# Side-chain substitutions in a minibinder against a PIN domain-containing protein

The target was a PIN domain-containing protein: MVLVDSSVWIEYFKGNEKAKILETLIDLNAVYINDLILAELIPSIRHKKEKELDELISSISRAPMGVNWQSIINMQTLNLKNGINKVGIVDLIIIQNAIDNDLELFSLDKHFELMSGLHKVKLFRTK

The starting minibinder: MSAHERYAVELVDLTRHFIRRIPRVIDELEDAISNGSSIDEVEEAFDQLLFQLFFLNLIVTFLQAIIRQIRAERARRGGGGPQ

This is the structural model for those sequences.
Amino acid sequence: MVLVDSSVWIEYFKGNEKAKILETLIDLNAVYINDLILAELIPSIRHKKEKELDELISSISRAPMGVNWQSIINMQTLNLKNGINKVGIVDLIIIQNAIDNDLELFSLDKHFELMSGLHKVKLFRTK
Amino acid sequence: MSAHERYAVELVDLTRHFIRRIPRVIDELEDAISNGSSIDEVEEAFDQLLFQLFFLNLIVTFLQAIIRQIRAERARRGGGGPQ
């Protein structure tokens, strides 16, 4: 089961080949989204008046979100100790959500690769 | 109807509405090319066509996945032939 972040959805609609595996994940019924990812996607979708995409994205299986703020603080502290800088809190919340729901994280954002070994998040890898 | 079947009908309706939009998007691209719009405007019209085609692929992929769920559901009820 795979948590698919905003970067994958955005690049899919641009025709980026790296995001095309999303179709396979949908066919396997393996796709999850969360409320934070929706909050990143829906405003632009509504601004462009893409009602049908709004409905489709909103219908995807939802990973329940909770935030353990002490764990977020610990993650960022450890990032800084390891020379990993400029990671937004939003990205740490996404990592926590993937771990808490036992999901692999699919993202086209390179900085998740840097953090995967440090924070024990499983990354979905295309080959 | 089952929940899976209801969702499948919604995806079929979505496909139908989407198909009705494509000719307009093609016309907008043709107009941008024909009326001497800037290259940026032509490229934006093309990007919109590309977006619509990938969205159609996405809709059809969801429909395929839900049809597989319907097959499995009918096989579990023991009433289906080959599924």
């Amino acid at each position: 089961m795979v948590l698919v972040d905003s970067s994958v959805w955005i690049e899919y609609f641009k025709g980026n080949e790296k995001a095309k595996i999303l179709e396979t994940l949908i066919d396997l019924n393996a796709v999850y989204i969360n409320d934070l990812i929706l909050a990143e996607l829906i405003p632009s979708i509504r601004h462009k008046k893409e009602k049908e995409l709004d409905e489709l994205i909103s219908s995807i299986s939802r990973a329940p979100m909770g935030v353990n703020w002490q764990s977020i603080i610990n993650m960022q502290t450890l990032n800084l100790k390891n020379g990993i800088n400029k990671v937004g809190i939003v990205d740490l919340i996404i990592i926590q959500n993937a771990i808490d729901n036992d999901l692999e994280l699919f993202s086209l954002d390179k900085h998740f690769e840097l953090m995967s070994g440090l924070h024990k998040v499983k990354l979905f890898r295309t080959k | 109807m089952s929940a899976h079947e209801r969702y499948a009908v919604e995806l079929v309706d979505l496909t139908r509405h989407f198909i009705r939009r494509i000719p307009r998007v093609i016309d907008e691209l043709e107009d941008a090319i024909s009326n001497g719009s800037s290259i940026d405007e032509v490229e934006e019209a093309f990007d919109q066509l590309l977006f619509q085609l990938f969205f159609l692929n996405l809709i059809v992929t969801f429909l395929q996945a839900i049809i597989r769920q319907i097959r499995a559901e009918r096989a579990r009820r023991g009433g289906g032939g080959p599924q």

Nothing was measured at the bench; all structures and all effects on binding were a model's predictions.

## Helix 1 and the target's glutamates

The first variant, His17Arg, was predicted to stabilize the complex relative to the starting design. His17, on helix 1 of the binder, had made no lasting contact with the target, whereas Arg17 formed a salt bridge with target Glu55. Next door, binder Phe18 came to rest against target Glu52. Arginine is longer than histidine and more reliably charged, which probably let it engage a carboxylate that histidine could not. This variant became the running best.

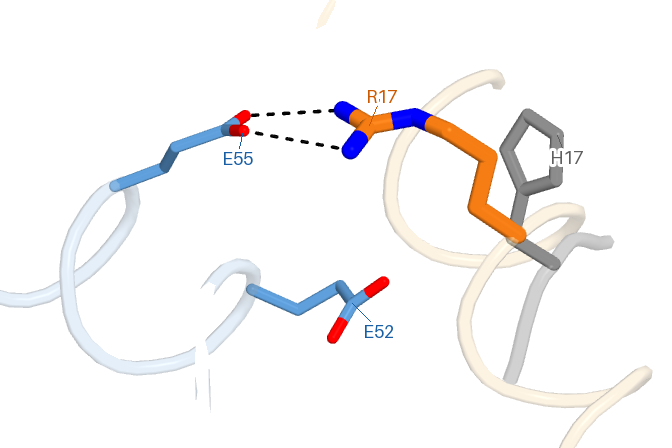
His17Arg beside target Glu52 and Glu55, with the old side chain in gray, the new one in orange and the target's residues in blue. These views use one predicted model apiece and draw its polar contacts as dashes; only those that persist from model to model count as bonds in the text.

## Helix 2 around target Phe13

For Phe51Met, the prediction was no appreciable effect. On binder helix 2, the Phe51 ring had lain against target Phe13, Glu50 and Leu53, and methionine held none of these contacts. Binder Phe54 and Phe55 also lost some packing. Meanwhile, binder Gln52 gained a hydrogen bond to target Glu50, and binder Arg17 settled against target Glu52 while nearing the like charge of target Lys51. Gains and losses may have cancelled, and the running best kept Phe51.

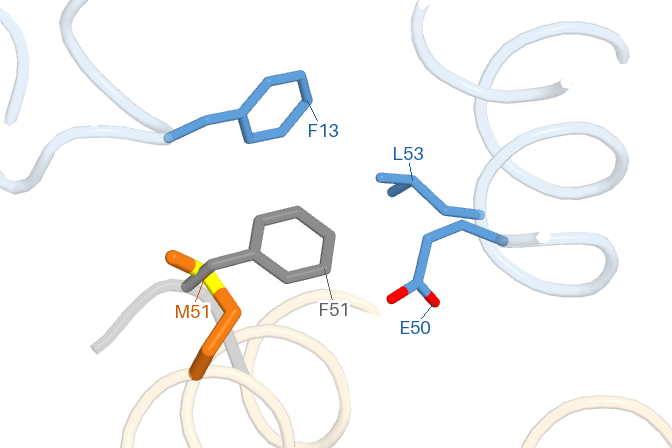
Phe51Met, shown with target Phe13, Glu50 and Leu53.

Phe55Val was evaluated next, and the computed verdict was favorable. Phe55, on helix 2, had touched target Phe13, Glu52, Leu53 and Leu56. Valine kept only Phe13 and Leu53, while binder Gln52 gained a hydrogen bond to target Glu50. One reading is that a compact hydrophobic side chain let the helix sit more comfortably than the bulky ring had, even though it reached less of the target. Val55 was carried forward.

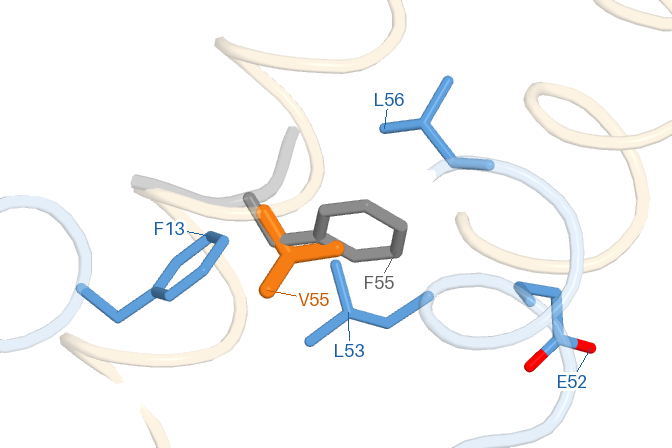
Phe55Val among target Phe13, Glu52, Leu53 and Leu56.

The paired change Gln48His + Gln64His seemed to do nothing in the model. Both positions lay on binder helix 2. Residue 48 only grazed target Glu50 with either side chain, and His64 reproduced the hydrogen bond that Gln64 had made to target Asp27. Glutamine and histidine can both donate hydrogen bonds, which plausibly made them interchangeable here. Neither substitution was kept.

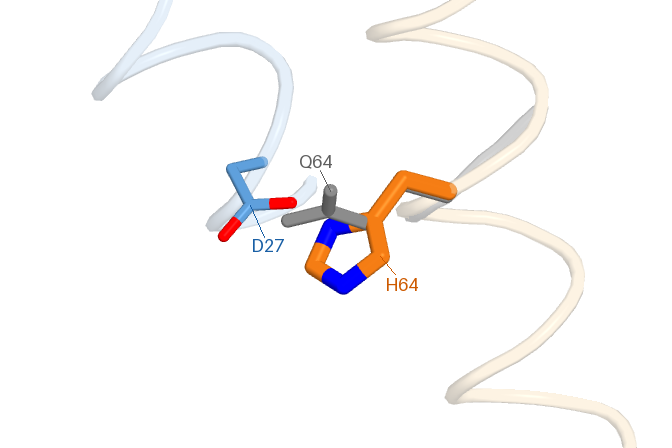
Gln64His next to target Asp27.

In silico, Val55Met was expected to lower affinity sharply. Methionine met the same target residues as valine, Phe13 and Leu53, so the contacts alone did not explain the loss. Nor was size a sufficient explanation, since the starting design had accommodated phenylalanine here. The site may have suited a short, rigid side chain and penalized a long, flexible one, but that remained an inference. The running best retained Val55.

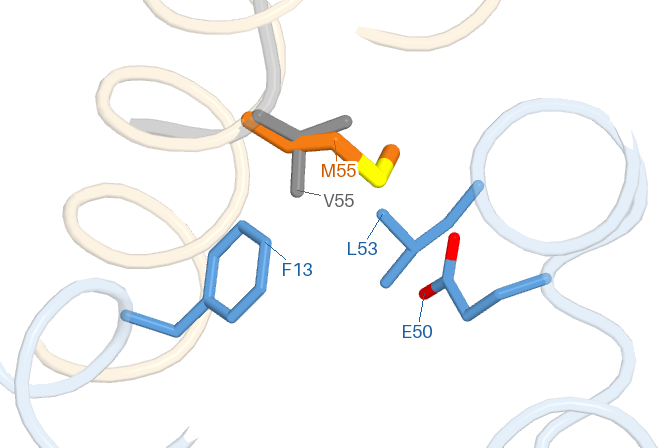
Val55Met, with target Phe13, Glu50 and Leu53 drawn.

Phe54Arg stabilized the modelled complex. The Phe54 ring on helix 2 had rested against target Tyr12 and Gly15. Arginine lay along target Phe13 and Gly15 and added a hydrogen bond to the Phe13 backbone. Its aliphatic stem can pack while its guanidinium group donates to a backbone carbonyl, something a phenyl ring cannot do, and that combination probably suited this spot where a target helix gave way to a loop. Arg54 joined the running best.

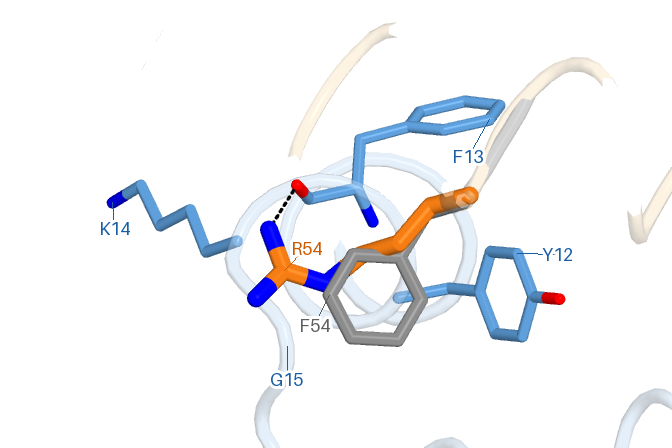
Phe54Arg alongside target Tyr12, Phe13, Lys14 and Gly15.

Phe51Tyr had essentially no effect on predicted binding. Tyrosine preserved the ring's contacts with target Phe13 and Glu50 and added a hydrogen bond to Glu50. Elsewhere, binder Arg21 gained a hydrogen bond to the backbone of target Lys49 and binder Phe62 reached target Trp9, but binder Arg54 lost its packing against target Phe13. Surface hydrogen bonds compete with water, which may be why the additions brought no net benefit. Phe51 stayed.

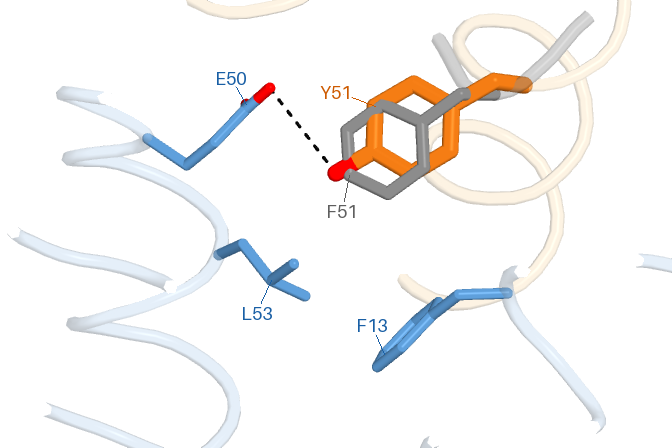
Phe51Tyr facing target Phe13, Glu50 and Leu53.

## The hydrophobic patch and its polar margins

Tyr7Thr + Leu58Ile was assessed for its effect on binding, and the predicted call was neutral. On helix 1, the shorter threonine gave up the hydrogen bond and packing that Tyr7 had made with target Ser59. On helix 2, Ile58 kept leucine's contacts with target Tyr12, Phe13, Ile26 and Leu56, but exchanged target Trp9 for Leu22, a modest shift consistent with swapping isomers. Binder Thr61 also met target Asp27, and binder Arg17 no longer sat near target Lys51. The effects of the two substitutions could not be separated, and neither was adopted.

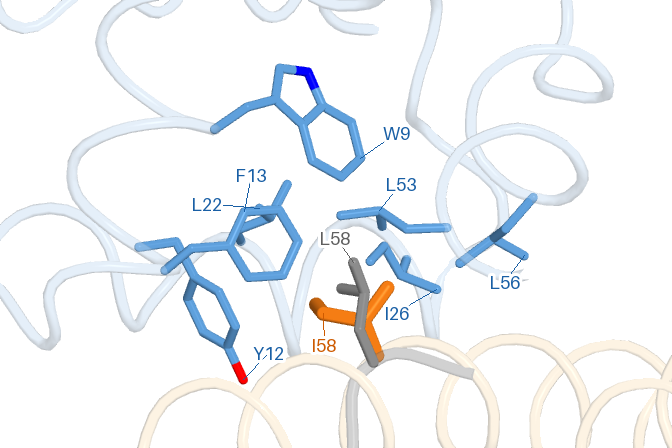
Leu58Ile amid target Trp9, Tyr12, Phe13, Leu22, Ile26, Leu53 and Leu56.

Tyr7Gln + Ile66Thr appeared to make little difference to the prediction. Gln7 also failed to hold target Ser59, while position 66 on helix 2 had no persistent partner before or after. The like-charge approach between binder Arg17 and target Lys51 again disappeared. Together with the previous variant, this suggested that the Tyr7 contact was dispensable, although it was never changed alone. The running best was left as it stood.

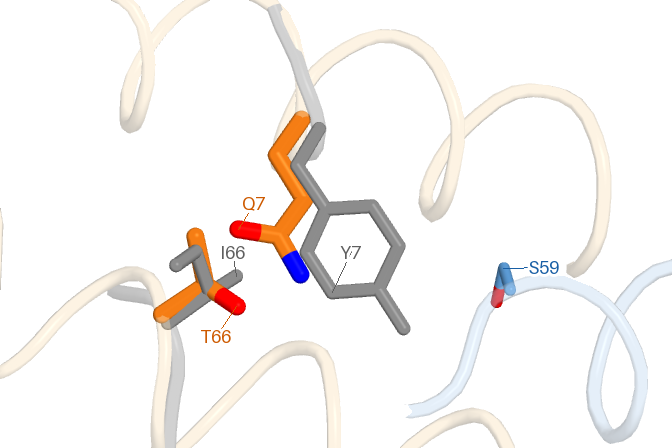
Tyr7Gln + Ile66Thr, with target Ser59 drawn.

By computation, Gln64Tyr was not expected to alter affinity. The glutamine's hydrogen bond to target Asp27 gave way to ring packing against the same residue, and binder Arg68 picked up a hydrogen bond to the Asp27 backbone. One modest interaction seems to have replaced another, with glutamine, histidine and tyrosine all apparently tolerated at this position. Gln64 was retained.

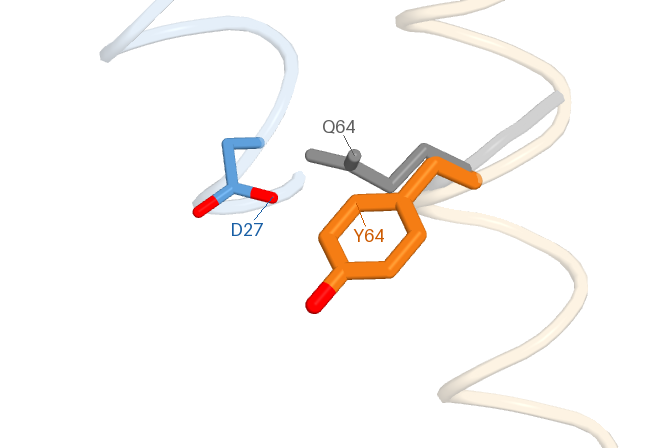
Gln64Tyr beside target Asp27.

Gln48Asn left the predicted stability of the complex about the same. Binder Gln48 had merely brushed target Glu50, and asparagine, shorter by a methylene group, lost even that. So marginal a contact probably had little to contribute, and the substitution was not carried forward.

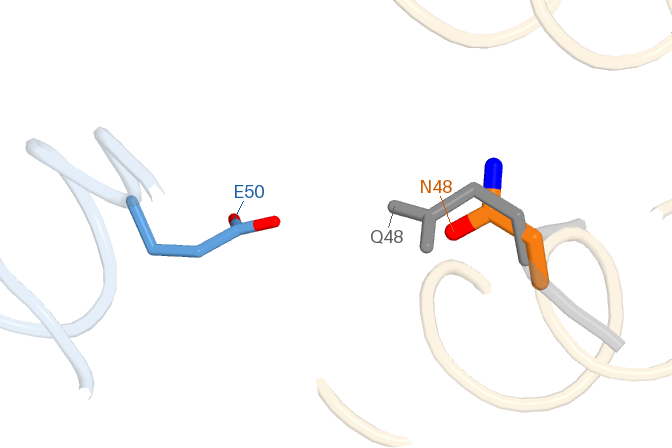
Gln48Asn, shown with target Glu50.

## The acidic flanks

For Phe18Ser + Thr61Arg, the predicted effect on binding was favorable. On helix 1, Phe18 had leaned on target Glu52, which serine scarcely reached. On helix 2, Thr61 had touched target Glu23 and Ile26; arginine kept the Glu23 packing, let go of Ile26 and formed salt bridges with target Glu23 and Asp27.

The surroundings adjusted too. Binder Phe51 gained contact with target Leu53, binder Ile59 took over target Leu56 from binder Leu58, and binder Gln64 and Ala65 lost their contacts with target Asp27. A positive charge between neighboring carboxylates was an attractive explanation, but neither substitution was tried alone, so the credit belonged to the pair. Both entered the running best.

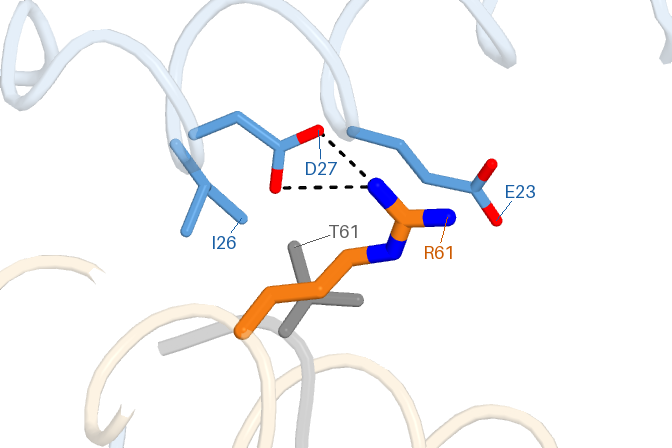
Thr61Arg with target Glu23, Ile26 and Asp27.

The Arg20Ala change seemed neither to help nor to hurt in the model. Position 20 on helix 1 had no consistent contact with the target as either residue. Removing its charge cost nothing evident, which suggested that an arginine's placement mattered more than the binder's overall charge. The running best kept Arg20.

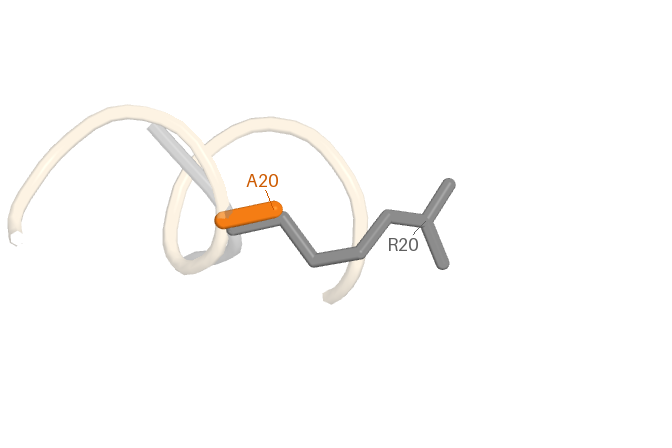
Arg20Ala, with no target residue near enough to be drawn.

In silico, Gln52Ile left the expected affinity about where it was. Gln52 on binder helix 2 had hydrogen-bonded to target Glu50, and isoleucine, lacking a polar group, made no lasting contact. This bond had appeared alongside Phe55Val, so its painless loss hinted that it was not the main source of that earlier gain. Gln52 remained.

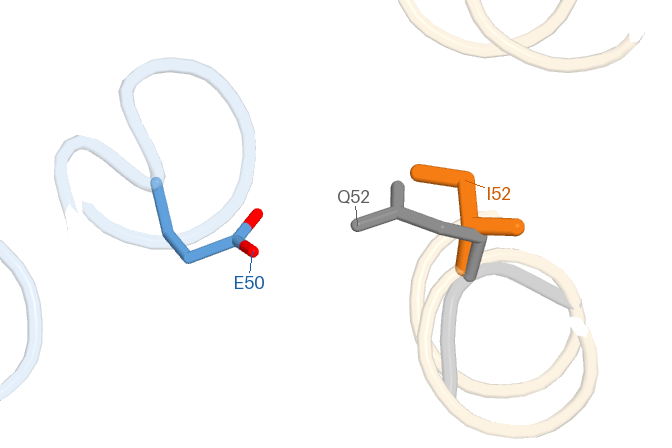
Gln52Ile, shown with target Glu50.

Arg17Lys was predicted to leave the complex about as stable as before. Lysine preserved both the packing against target Glu52 and the salt bridge to target Glu55. Set beside the original histidine, this implied that binder position 17 called for a long, positively charged side chain, with no special need for a guanidinium group. Arg17 was kept.

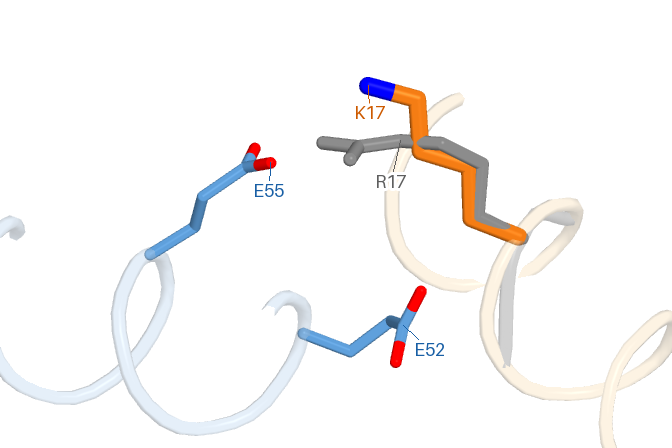
Arg17Lys next to target Glu52 and Glu55.

## The binder's tail and the C-terminal half of helix 2

Pro82Gly had no notable computed effect. This residue lay in the binder's glycine-rich terminal loop, and neither proline nor glycine engaged the target in any sustained way. Extra backbone freedom there presumably did not reach the interface, and the running best retained Pro82.

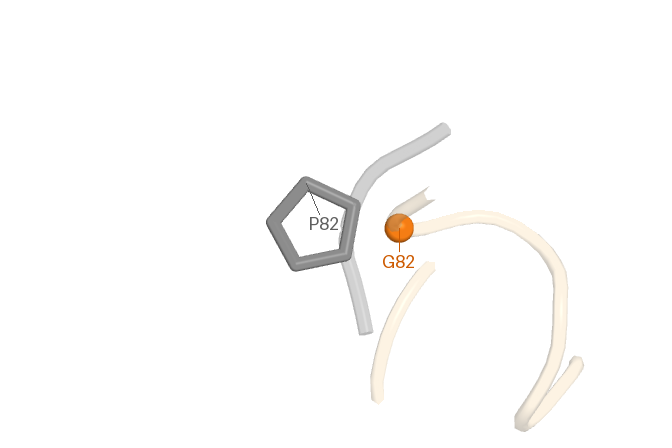
Pro82Gly, with no target residue close enough to show.

When Ile59Val was evaluated, the modelled verdict was neutral. Both side chains reached from helix 2 to target Leu56. Valine is a slightly smaller residue with the same branched, hydrophobic character, and it apparently sufficed for this contact without improving on it. Ile59 stayed.

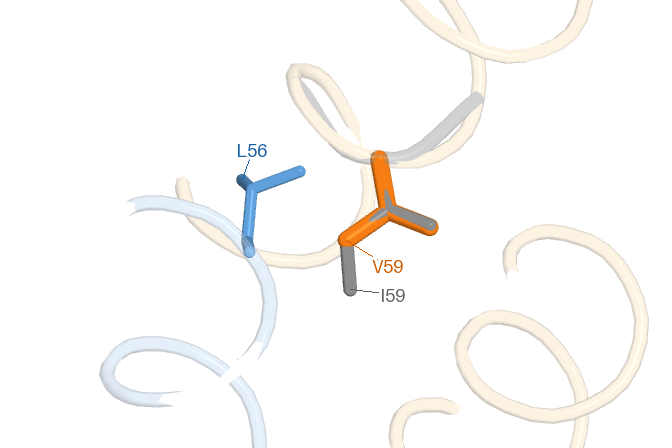
Ile59Val beside target Leu56.

Phe62Val seemed to do little to predicted binding. The ring on helix 2 had spanned target Ile26, Leu56 and Ile60, and valine kept Ile26 and Leu56 but fell short of Ile60. Binder Tyr7 gained a hydrogen bond to the backbone of target Ser59. Either the remaining hydrophobic contacts were enough or the new bond offset a small loss. Phe62 was retained.

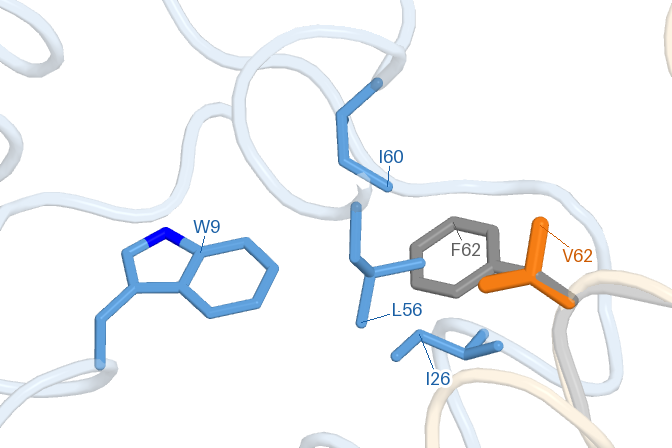
Phe62Val among target Trp9, Ile26, Leu56 and Ile60.

According to the calculation, Arg68Glu was not expected to shift affinity. Arg68, late in helix 2, had donated a hydrogen bond to the backbone of target Asp27, and glutamate found no stable partner. That even a charge reversal was tolerated suggested a peripheral position, where the side chain could turn toward solvent. The substitution was not adopted.

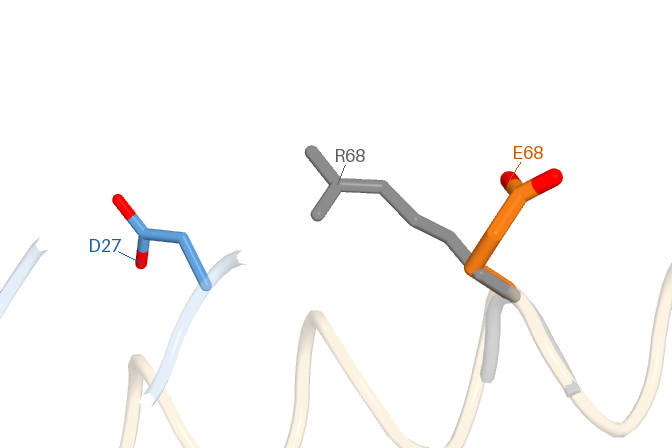
Arg68Glu, shown with target Asp27.

## The interface as a whole

The best design overall carried His17Arg + Phe18Ser + Phe54Arg + Phe55Val + Thr61Arg. It ranked far above the starting design in predicted binding, and its interface was modelled with confidence.

Its sequence: MSAHERYAVELVDLTRRSIRRIPRVIDELEDAISNGSSIDEVEEAFDQLLFQLRVLNLIVRFLQAIIRQIRAERARRGGGGPQ

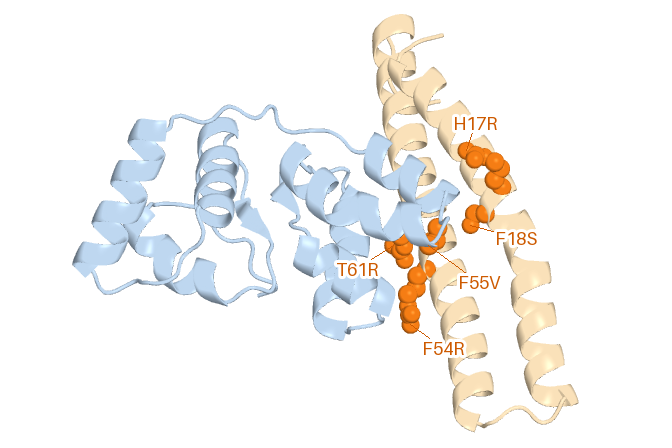
The whole final complex, with the target in pale blue, the binder in pale orange and the side chains that differ from the start as orange spheres.

The predictions favored a hydrophobic center flanked by well-placed positive charges. In the center, binder Phe51, Val55, Leu58, Ile59 and Phe62 covered the patch formed by target Tyr12, Phe13, Ile26, Leu53, Leu56 and Ile60, with binder Leu14 contributing from helix 1. Position 55 was the most discriminating of those varied, preferring valine to phenylalanine and strongly to methionine. Positions 51, 58, 59 and 62 accepted the other largely hydrophobic residues tried. At the edge of the patch, position 54 did better with an arginine able to bond to the backbone of target Phe13 than with a phenyl ring.

On one flank, the model favored arginine or lysine at binder position 17, opposite target Glu55, while binder Arg21 paired with target Glu50 and Glu52. On the other, it favored binder Arg61 between target Glu23 and Asp27, though only tested together with Ser18. Nearby, binder Asn57 hydrogen-bonded to target Tyr12 and Glu23; like Leu14 and Arg21, it was never varied.

Substitutions at binder positions 7, 20, 48, 52, 64, 66, 68 and 82 made little predicted difference. The choices to avoid, on these predictions, were methionine at 55 above all, and also phenylalanine at 54 or 55 and histidine at 17. What they favored was a compact, branched side chain against target Phe13 and Leu53, with long basic side chains where the target's carboxylates and exposed backbone lay within reach.